The target is an archaeal CBS domain-containing protein. The site centres on a strand near its N-terminus, flanked by a helix and several loops, and the binder is a 123-residue nanobody. All structures and binding outcomes here are computed predictions, not assay results.

Target sequence: MSKPVITVSKDASIFEAVKLMDNHNIGDVPIVEDDKPVGIITERDILRKVVRKEIDIHNTKVTKIMTKNPVTVSHKASLLEVTRIMSKNNFRRLLVVKKKKLIGIVTAKDIITMMSA

Starting nanobody: QVQLQESGGGLVQPGGSLRLSCAASGDNFTILDMGWYRQAPGHQRELVAVKSRGGSATYTESVKGRFTISRDNARKMVYLQMNSLKPEDTAVYYCNALASRTSGNVITVYKYWGQGTQVTVSS

A model of the two together, with the target as the first chain:
């Protein structure tokens, strides 16, 4: 059983997302609305869109800098299907959904770990 | 749904004191952080103080030594003791809370605001 997926609502500020990244030692935070993924914000986004531009992290919502409409896979997707999507799109992480609701995340590291077992 | 209700604002002379209170209510949530932001006319809202569930506190530099944040986790209350008040502290003070809701293997963190309470420091 994987660790819980830590997400933030669309009304949260960048500060809350960064705090969750630090506190949970995670590189990505999905943004949700009614349990549905509407975006994702990464550490790279923080560097490129926030720090370099000196954005006020307390007064700017995550939705201003997030990547909208993140790529997802069904909870029923095969390992092969997941790896093909990651390779084709150069993604290291995919959101896992069931009936359009976010239920998890799978990473390239997870796939490597599963193959090494 | 978390609802926040502030009280304790008012008019006070420089050097005076006020104590703000905020009560959180609602079902199906875990309160993480509670704190205070303020907004003066013509300025952006700024953090004043925040207190984590575990007891650590963070203050903006301009209020250190004068303001004290405290918290009652059992009653879902946060308090701001404001001493040595200055005209520069005049603002609407907003209670703020982070709360989580768990659905299956997903934890979602929400940010909630109170309606604001006016603090005016003038001679």
């Amino acid at each position: 059983m994987s660790k819980p997926v830590i997400t933030v609502s669309k009304d949260a500020s960048i500060f809350e997302a960064v705090k969750l990244m630090d506190n949970h030692n995670i590189g990505d935070v999905p943004i949700v609305e009614d349990d549905k993924p509407v975006g994702i914000i990464t550490e790279r986004d923080i560097l490129r869109k926030v720090v370099r531009k000196e954005i006020d992290i307390h007064n700017t919502k995550v939705t201003k800098i997030m990547t909208k409409n993140p790529v997802t896979v069904s909870h029923k997707a095969s390992l092969l299907e997941v790896t093909r999507i990651m390779s084709k799109n150069n993604f290291r992480r995919l959101l896992v959904v069931k009936k359009k609701k976010l239920i998890g995340i799978v990473t390239a590291k997870d796939i490597i770990t599963m193959m090494s077992a | 749904q978390v609802q926040l209700q502030e009280s304790g604002g008012g008019l006070v002379q420089p050097g005076g004191s006020l104590r703000l209170s905020c009560a959180a209510s609602g079902d199906n949530f875990t309160i993480l952080d509670m704190g205070w932001y303020r907004q003066a006319p013509g300025h952006q809202r700024e953090l004043v103080a925040v207190k984590s569930r575990g007891g650590s506190a963070t203050y903006t530099e301009s209020v250190k030594g004068r303001f004290t944040i405290s918290r009652d986790n059992a009653r879902k209350m946060v308090y701001l003791q404001m001493n040595s008040l200055k005209p520069e502290d005049t603002a609407v003070y907003y209670c703020n809370a982070l709360a989580s809701r768990t659905s299956g293997n997903v934890i979602t963190v929400y940010k909630y605001w109170g309606q604001g309470t006016q603090v005016t420091v003038s001679s």

Numbering is sequential along each chain, not by an antibody scheme. In the starting model, CDR3 residues Asn105, Ile107 and Val109 pair backbone to backbone with target Val5, Thr7 and Ser9, while CDR1 Asp33 forms a salt bridge with target Lys19. Mutations are always in the nanobody, and each step is compared with the reference, the best design so far.

## Step 1: Positions 101 and 106

Arg101Lys/Val106Thr is predicted to be deleterious. Lysine loses arginine's salt bridge to target Asp35. Val106 packs against target Leu102 and Ile103, whereas threonine leans on target Thr7 and hydrogen-bonds to the Leu102 backbone. Asn105 gains a hydrogen bond to the target's Ile103 backbone, but these polar additions apparently cannot cover the losses.

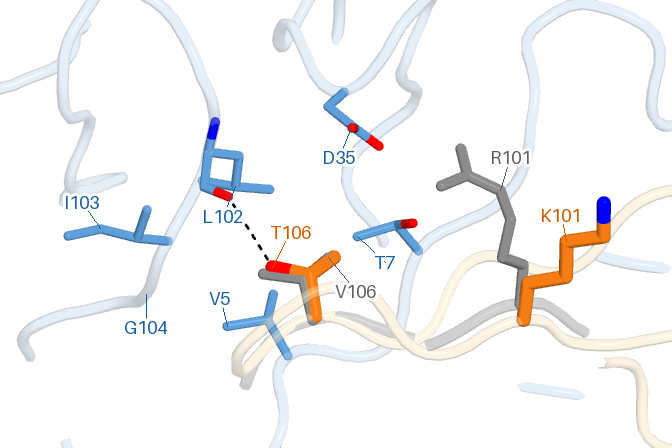
Arg101Lys/Val106Thr near target Asp35, Leu102 and Ile103, with old side chains gray, new ones orange and target residues blue. The close-ups each come from a single predicted structure, whose polar contacts are dashed; only those that persist from model to model count as bonds in the text.

## Step 2: Positions 101 and 108

Arg101Tyr/Thr108Asp is expected to be a much weaker binder, and its placement is unreliable. Tyrosine removes the charge facing target Asp35. Thr108 hydrogen-bonds to target Thr7 and rests on Val8, Ser9 and Val32, a partly hydrophobic patch where a carboxylate may be costly.

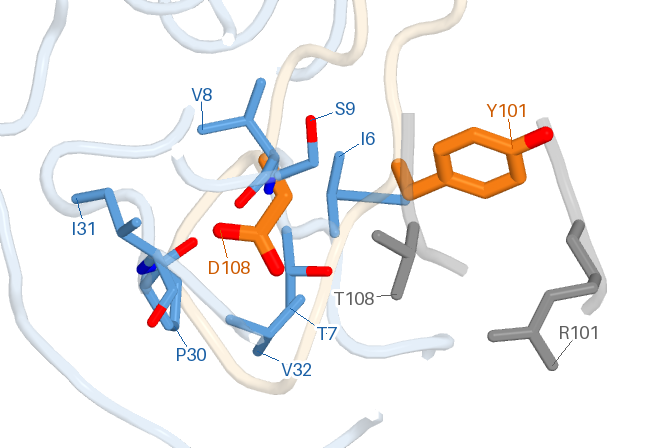
Arg101Tyr/Thr108Asp laid onto the reference pose, near target Thr7, Val8 and Val32.

## Step 3: Position 98

Leu98Lys is predicted to be strongly deleterious. Leucine in this CDR3 position packs against Glu16 on the target helix. Lysine might seem a natural partner for glutamate, but no dependable pose emerges to show them pairing.

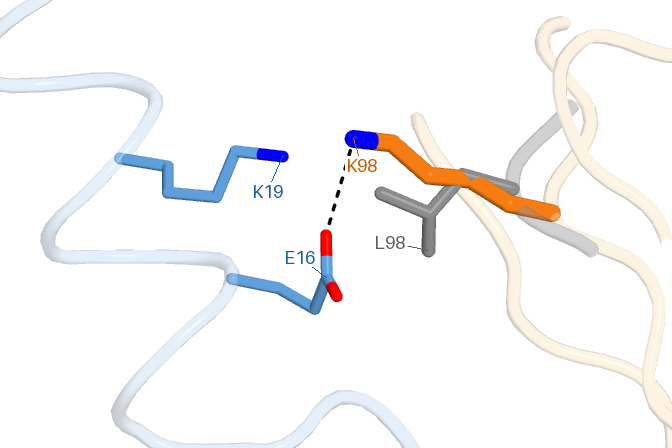
Leu98Lys beside target Glu16 and Lys19.

## Step 4: Positions 105 and 109

With Asn105Arg/Val109Leu, we expect a far weaker binder, and the docking is uncertain. Asn105 hydrogen-bonds to the backbone of target Lys3, and Val109 packs on target Leu20. Both belong to the paired strand, which longer side chains might disturb.

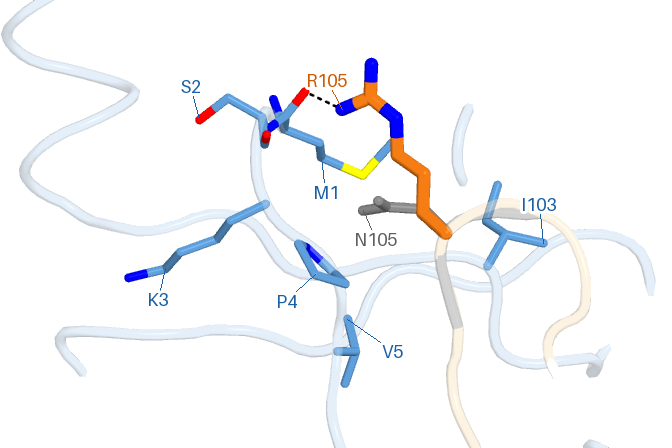
Asn105Arg near target Ser2, Lys3 and Val5.

## Step 5: Positions 98 and 109

The prediction for Leu98Met/Val109Trp is strongly deleterious, again without a trustworthy pose. Methionine is a fairly mild substitute against target Glu16, so I suspect the indole is too bulky for valine's place against target Leu20, though the pair cannot establish that.

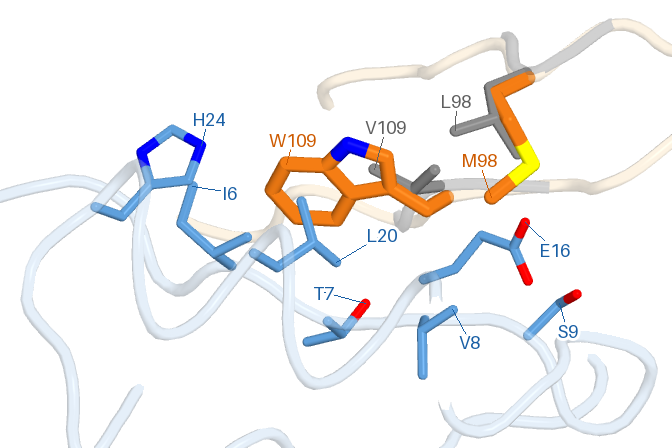
Leu98Met/Val109Trp laid onto the reference pose, near target Glu16 and Leu20.

## Step 6: Positions 105 and 106

Asn105Ile/Val106Asn is also expected to bind much more weakly. Isoleucine cannot make side-chain hydrogen bonds near target Lys3, and asparagine brings an amide to where valine covers target Leu102 and Ile103. Both are plausible mismatches, but the complex is too uncertain to inspect.

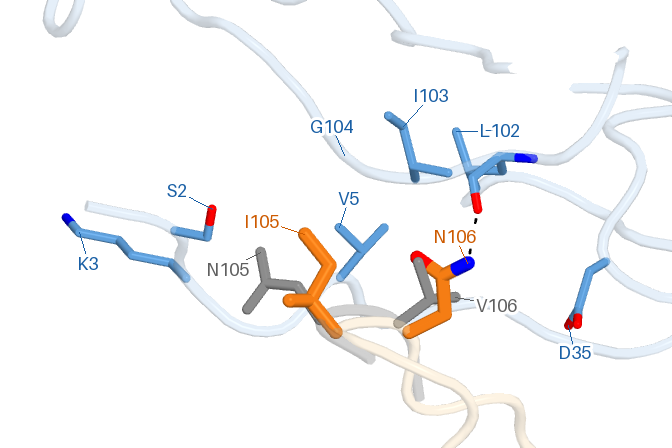
Asn105Ile/Val106Asn near target Lys3, Leu102 and Ile103.

## Step 7: Positions 106 and 111

Val106Ile/Lys111Ser is predicted to be beneficial and becomes the reference. Isoleucine keeps the contacts with target Leu102 and Ile103 and also reaches Val5, probably filling this hydrophobic patch better. Ser111 replaces lysine's packing and salt bridge with a hydrogen bond to the same target Glu16. Framework Tyr37 also settles against target His58. Neither mutation can be credited alone.

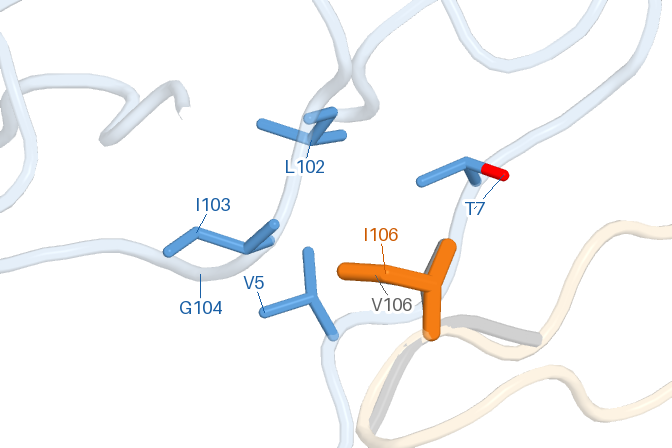
Val106Ile against target Val5, Leu102 and Ile103.

## Step 8: Position 110

Tyr110Phe is predicted to be neutral, so the reference keeps tyrosine. Either ring lies against target Ser9, suggesting that the hydroxyl contributes little.

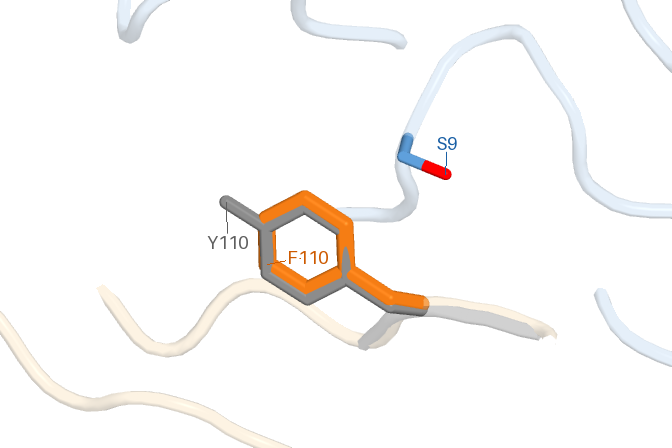
Tyr110Phe beside target Ser9.

## Step 9: Position 103

Ser103Arg is expected to be a stronger binder and is carried forward. This CDR3 serine has no lasting contact with the target. Arginine packs against target Asp35, forms a salt bridge with it and hydrogen-bonds to the backbone of target Leu102. Its length and guanidinium group seem well suited to reaching both acceptors.

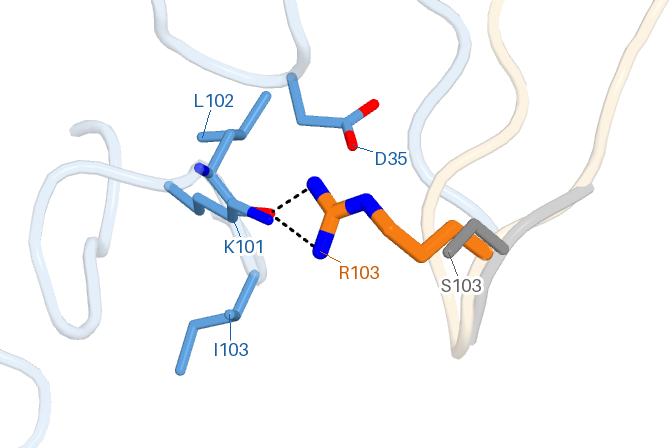
Ser103Arg near target Asp35 and Leu102.

## Step 10: Positions 105 and 109

Asn105Leu/Val109Leu is predicted to be strongly deleterious. The backbone pairing survives, Leu109 still touches target Leu20, and Thr108 picks up packing on target Val8 and Ser9. Leu105, however, merely rests on target Ser2, losing asparagine's hydrogen bonds to that residue and the Lys3 backbone. That is the visible loss, although removing valine's strand-favoring β-branch could matter too.

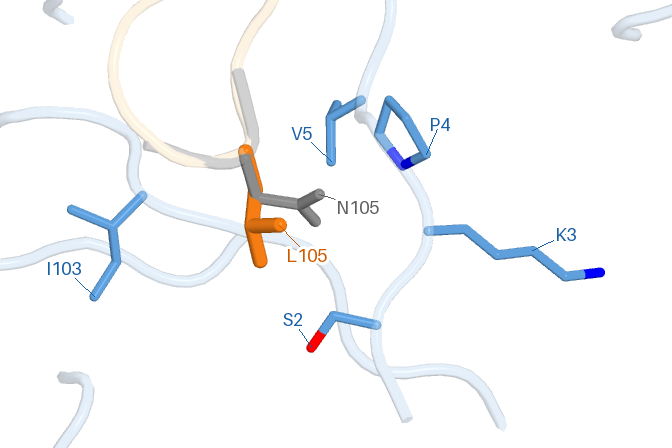
Asn105Leu beside target Ser2 and Lys3.

## Step 11: Position 108

Thr108Ser gives what is expected to be a weaker binder. Threonine hydrogen-bonds to target Thr7 and packs on Val32, whereas serine only grazes target Thr7 and Asp35. The methyl group probably supplies packing and helps orient the hydroxyl.

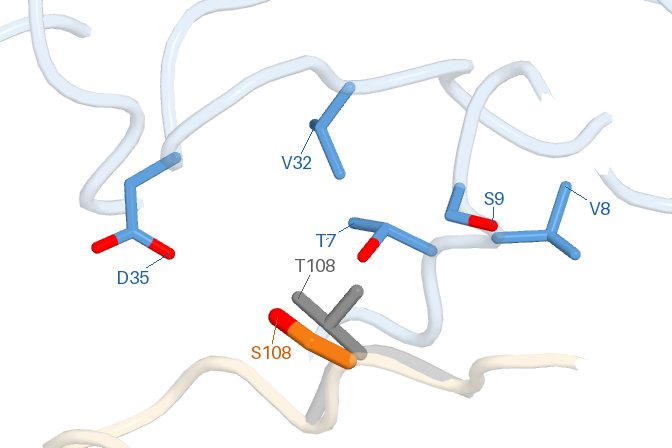
Thr108Ser near target Thr7, Val32 and Asp35.

## Step 12: Positions 96 and 111

Asn96Phe/Ser111Tyr is predicted to be markedly deleterious. Residue 96 hardly reaches target Glu16 in either form. Tyr111 keeps the hydrogen bond to Glu16 and adds packing on it and on target Ala12. These contacts do not explain the result.

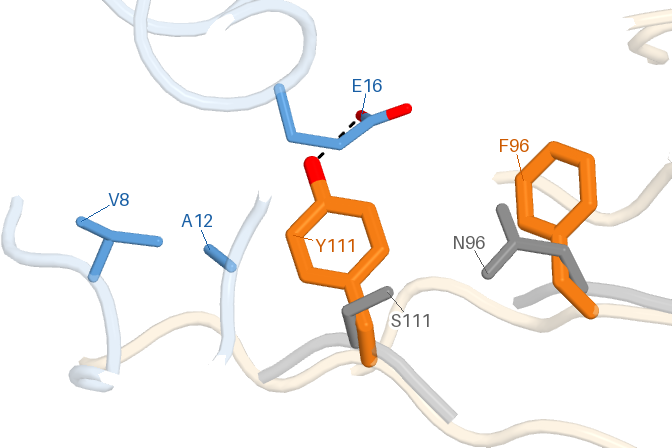
Asn96Phe/Ser111Tyr near target Ala12 and Glu16.

## Step 13: Position 110

Tyr110Phe, now alongside Arg103, is again neutral in the prediction. The ring still rests on target Ser9, and tyrosine stays.

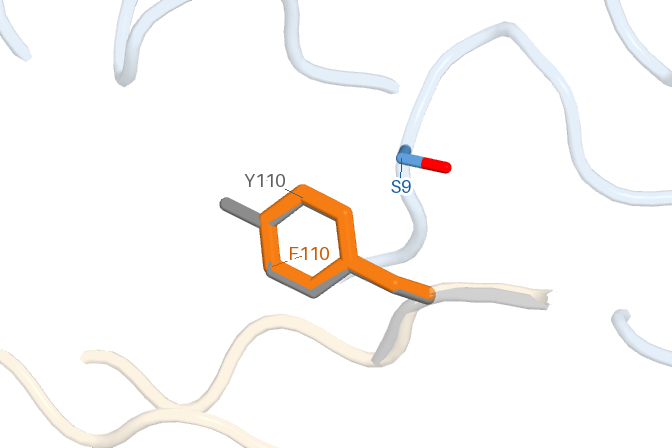
Tyr110Phe next to target Ser9.

## Step 14: Positions 50 and 107

Val50Ile/Ile107Val is predicted to be beneficial, giving a new reference. In CDR2, Val50 only brushes target Lys19, while the longer isoleucine packs against the ring of target Phe15. Val107 gives up contact with target Pro4 but retains the packing on Ile6 and the backbone hydrogen bonds. The new hydrophobic contact is a plausible source of the gain, but neither mutation is tested alone.

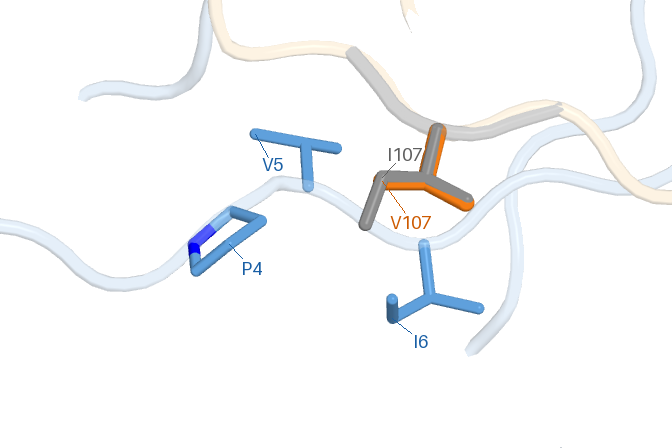
Ile107Val near target Pro4, Val5 and Ile6.

## Step 15: Positions 108 and 110

Thr108Arg/Tyr110Phe is expected to be a weaker binder. Phe110 still lies on target Ser9 and was predicted neutral alone, which points to Arg108. It trades threonine's contacts with target Thr7 and Val32 for a salt bridge to Asp35. Val109 gains packing on target Val8, but Arg103 loses its packing on Asp35 and its bond to the target's Leu102 backbone, as though the arginines compete.

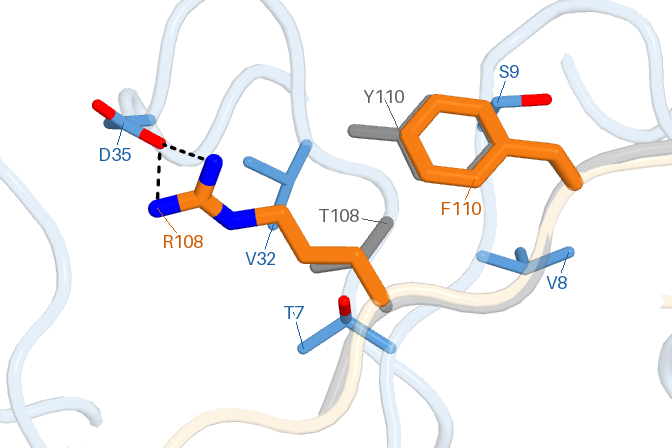
Thr108Arg/Tyr110Phe near target Thr7, Ser9, Val32 and Asp35.

## Step 16: Position 98

On this reference, Leu98Lys is predicted to be deleterious, though less severely than in step 3. Lysine packs on target Glu16 as leucine does, without forming a salt bridge, and Thr108 gains contact with target Val8. The contacts offer no clear cause; repulsion from nearby target Lys19 is one possibility.

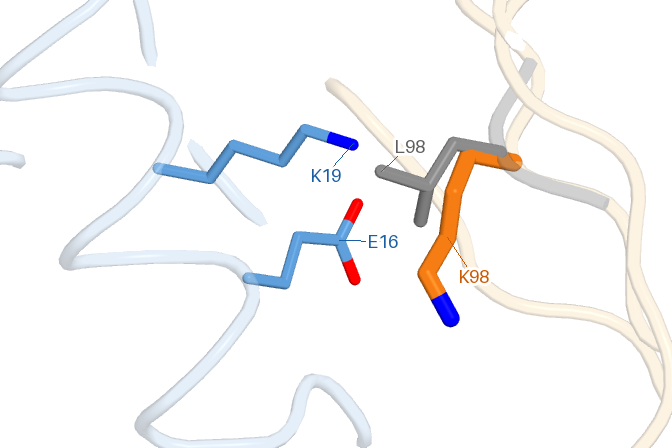
Leu98Lys near target Glu16 and Lys19.

## What the target wants

The best design carries Val50Ile/Ser103Arg/Val106Ile/Ile107Val/Lys111Ser. It is expected to be a much stronger binder than the start, and its interface is confidently modelled.

Final nanobody: QVQLQESGGGLVQPGGSLRLSCAASGDNFTILDMGWYRQAPGHQRELVAIKSRGGSATYTESVKGRFTISRDNARKMVYLQMNSLKPEDTAVYYCNALASRTRGNIVTVYSYWGQGTQVTVSS

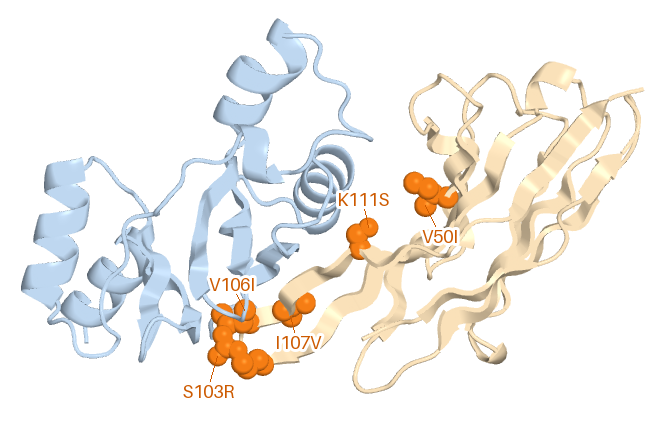
The final complex, with the target pale blue, the nanobody pale orange and side chains that differ from the start as orange spheres.

The predictions favor a CDR3 strand paired with target Val5, Thr7 and Ser9. Along it, they favor polar Asn105 by the target's N-terminus, hydrophobic Ile106 over target Val5, Leu102 and Ile103, and compact, β-branched valines at 107 and 109 against target Ile6 and Leu20. Thr108 supplies both a hydroxyl for target Thr7 and packing for Val32, while either tyrosine or phenylalanine serves at 110.

Around that strand, the models favor Arg103 reaching target Asp35, Leu98 and a small, polar Ser111 at target Glu16, and Ile50 against target Phe15. The Asp33 salt bridge to target Lys19 and framework contacts from Tyr37, Gln44, Arg45 and Leu47 to target His58 and Asn59 complete the interface, though these positions are never varied.

The predictions argue against lysine at 98 and against replacing Thr108. Polar residues at 106, larger ones at 109, aromatics at 96 and 111, and replacing Asn105 or Arg101 also look unfavorable, but that evidence comes only from paired mutations.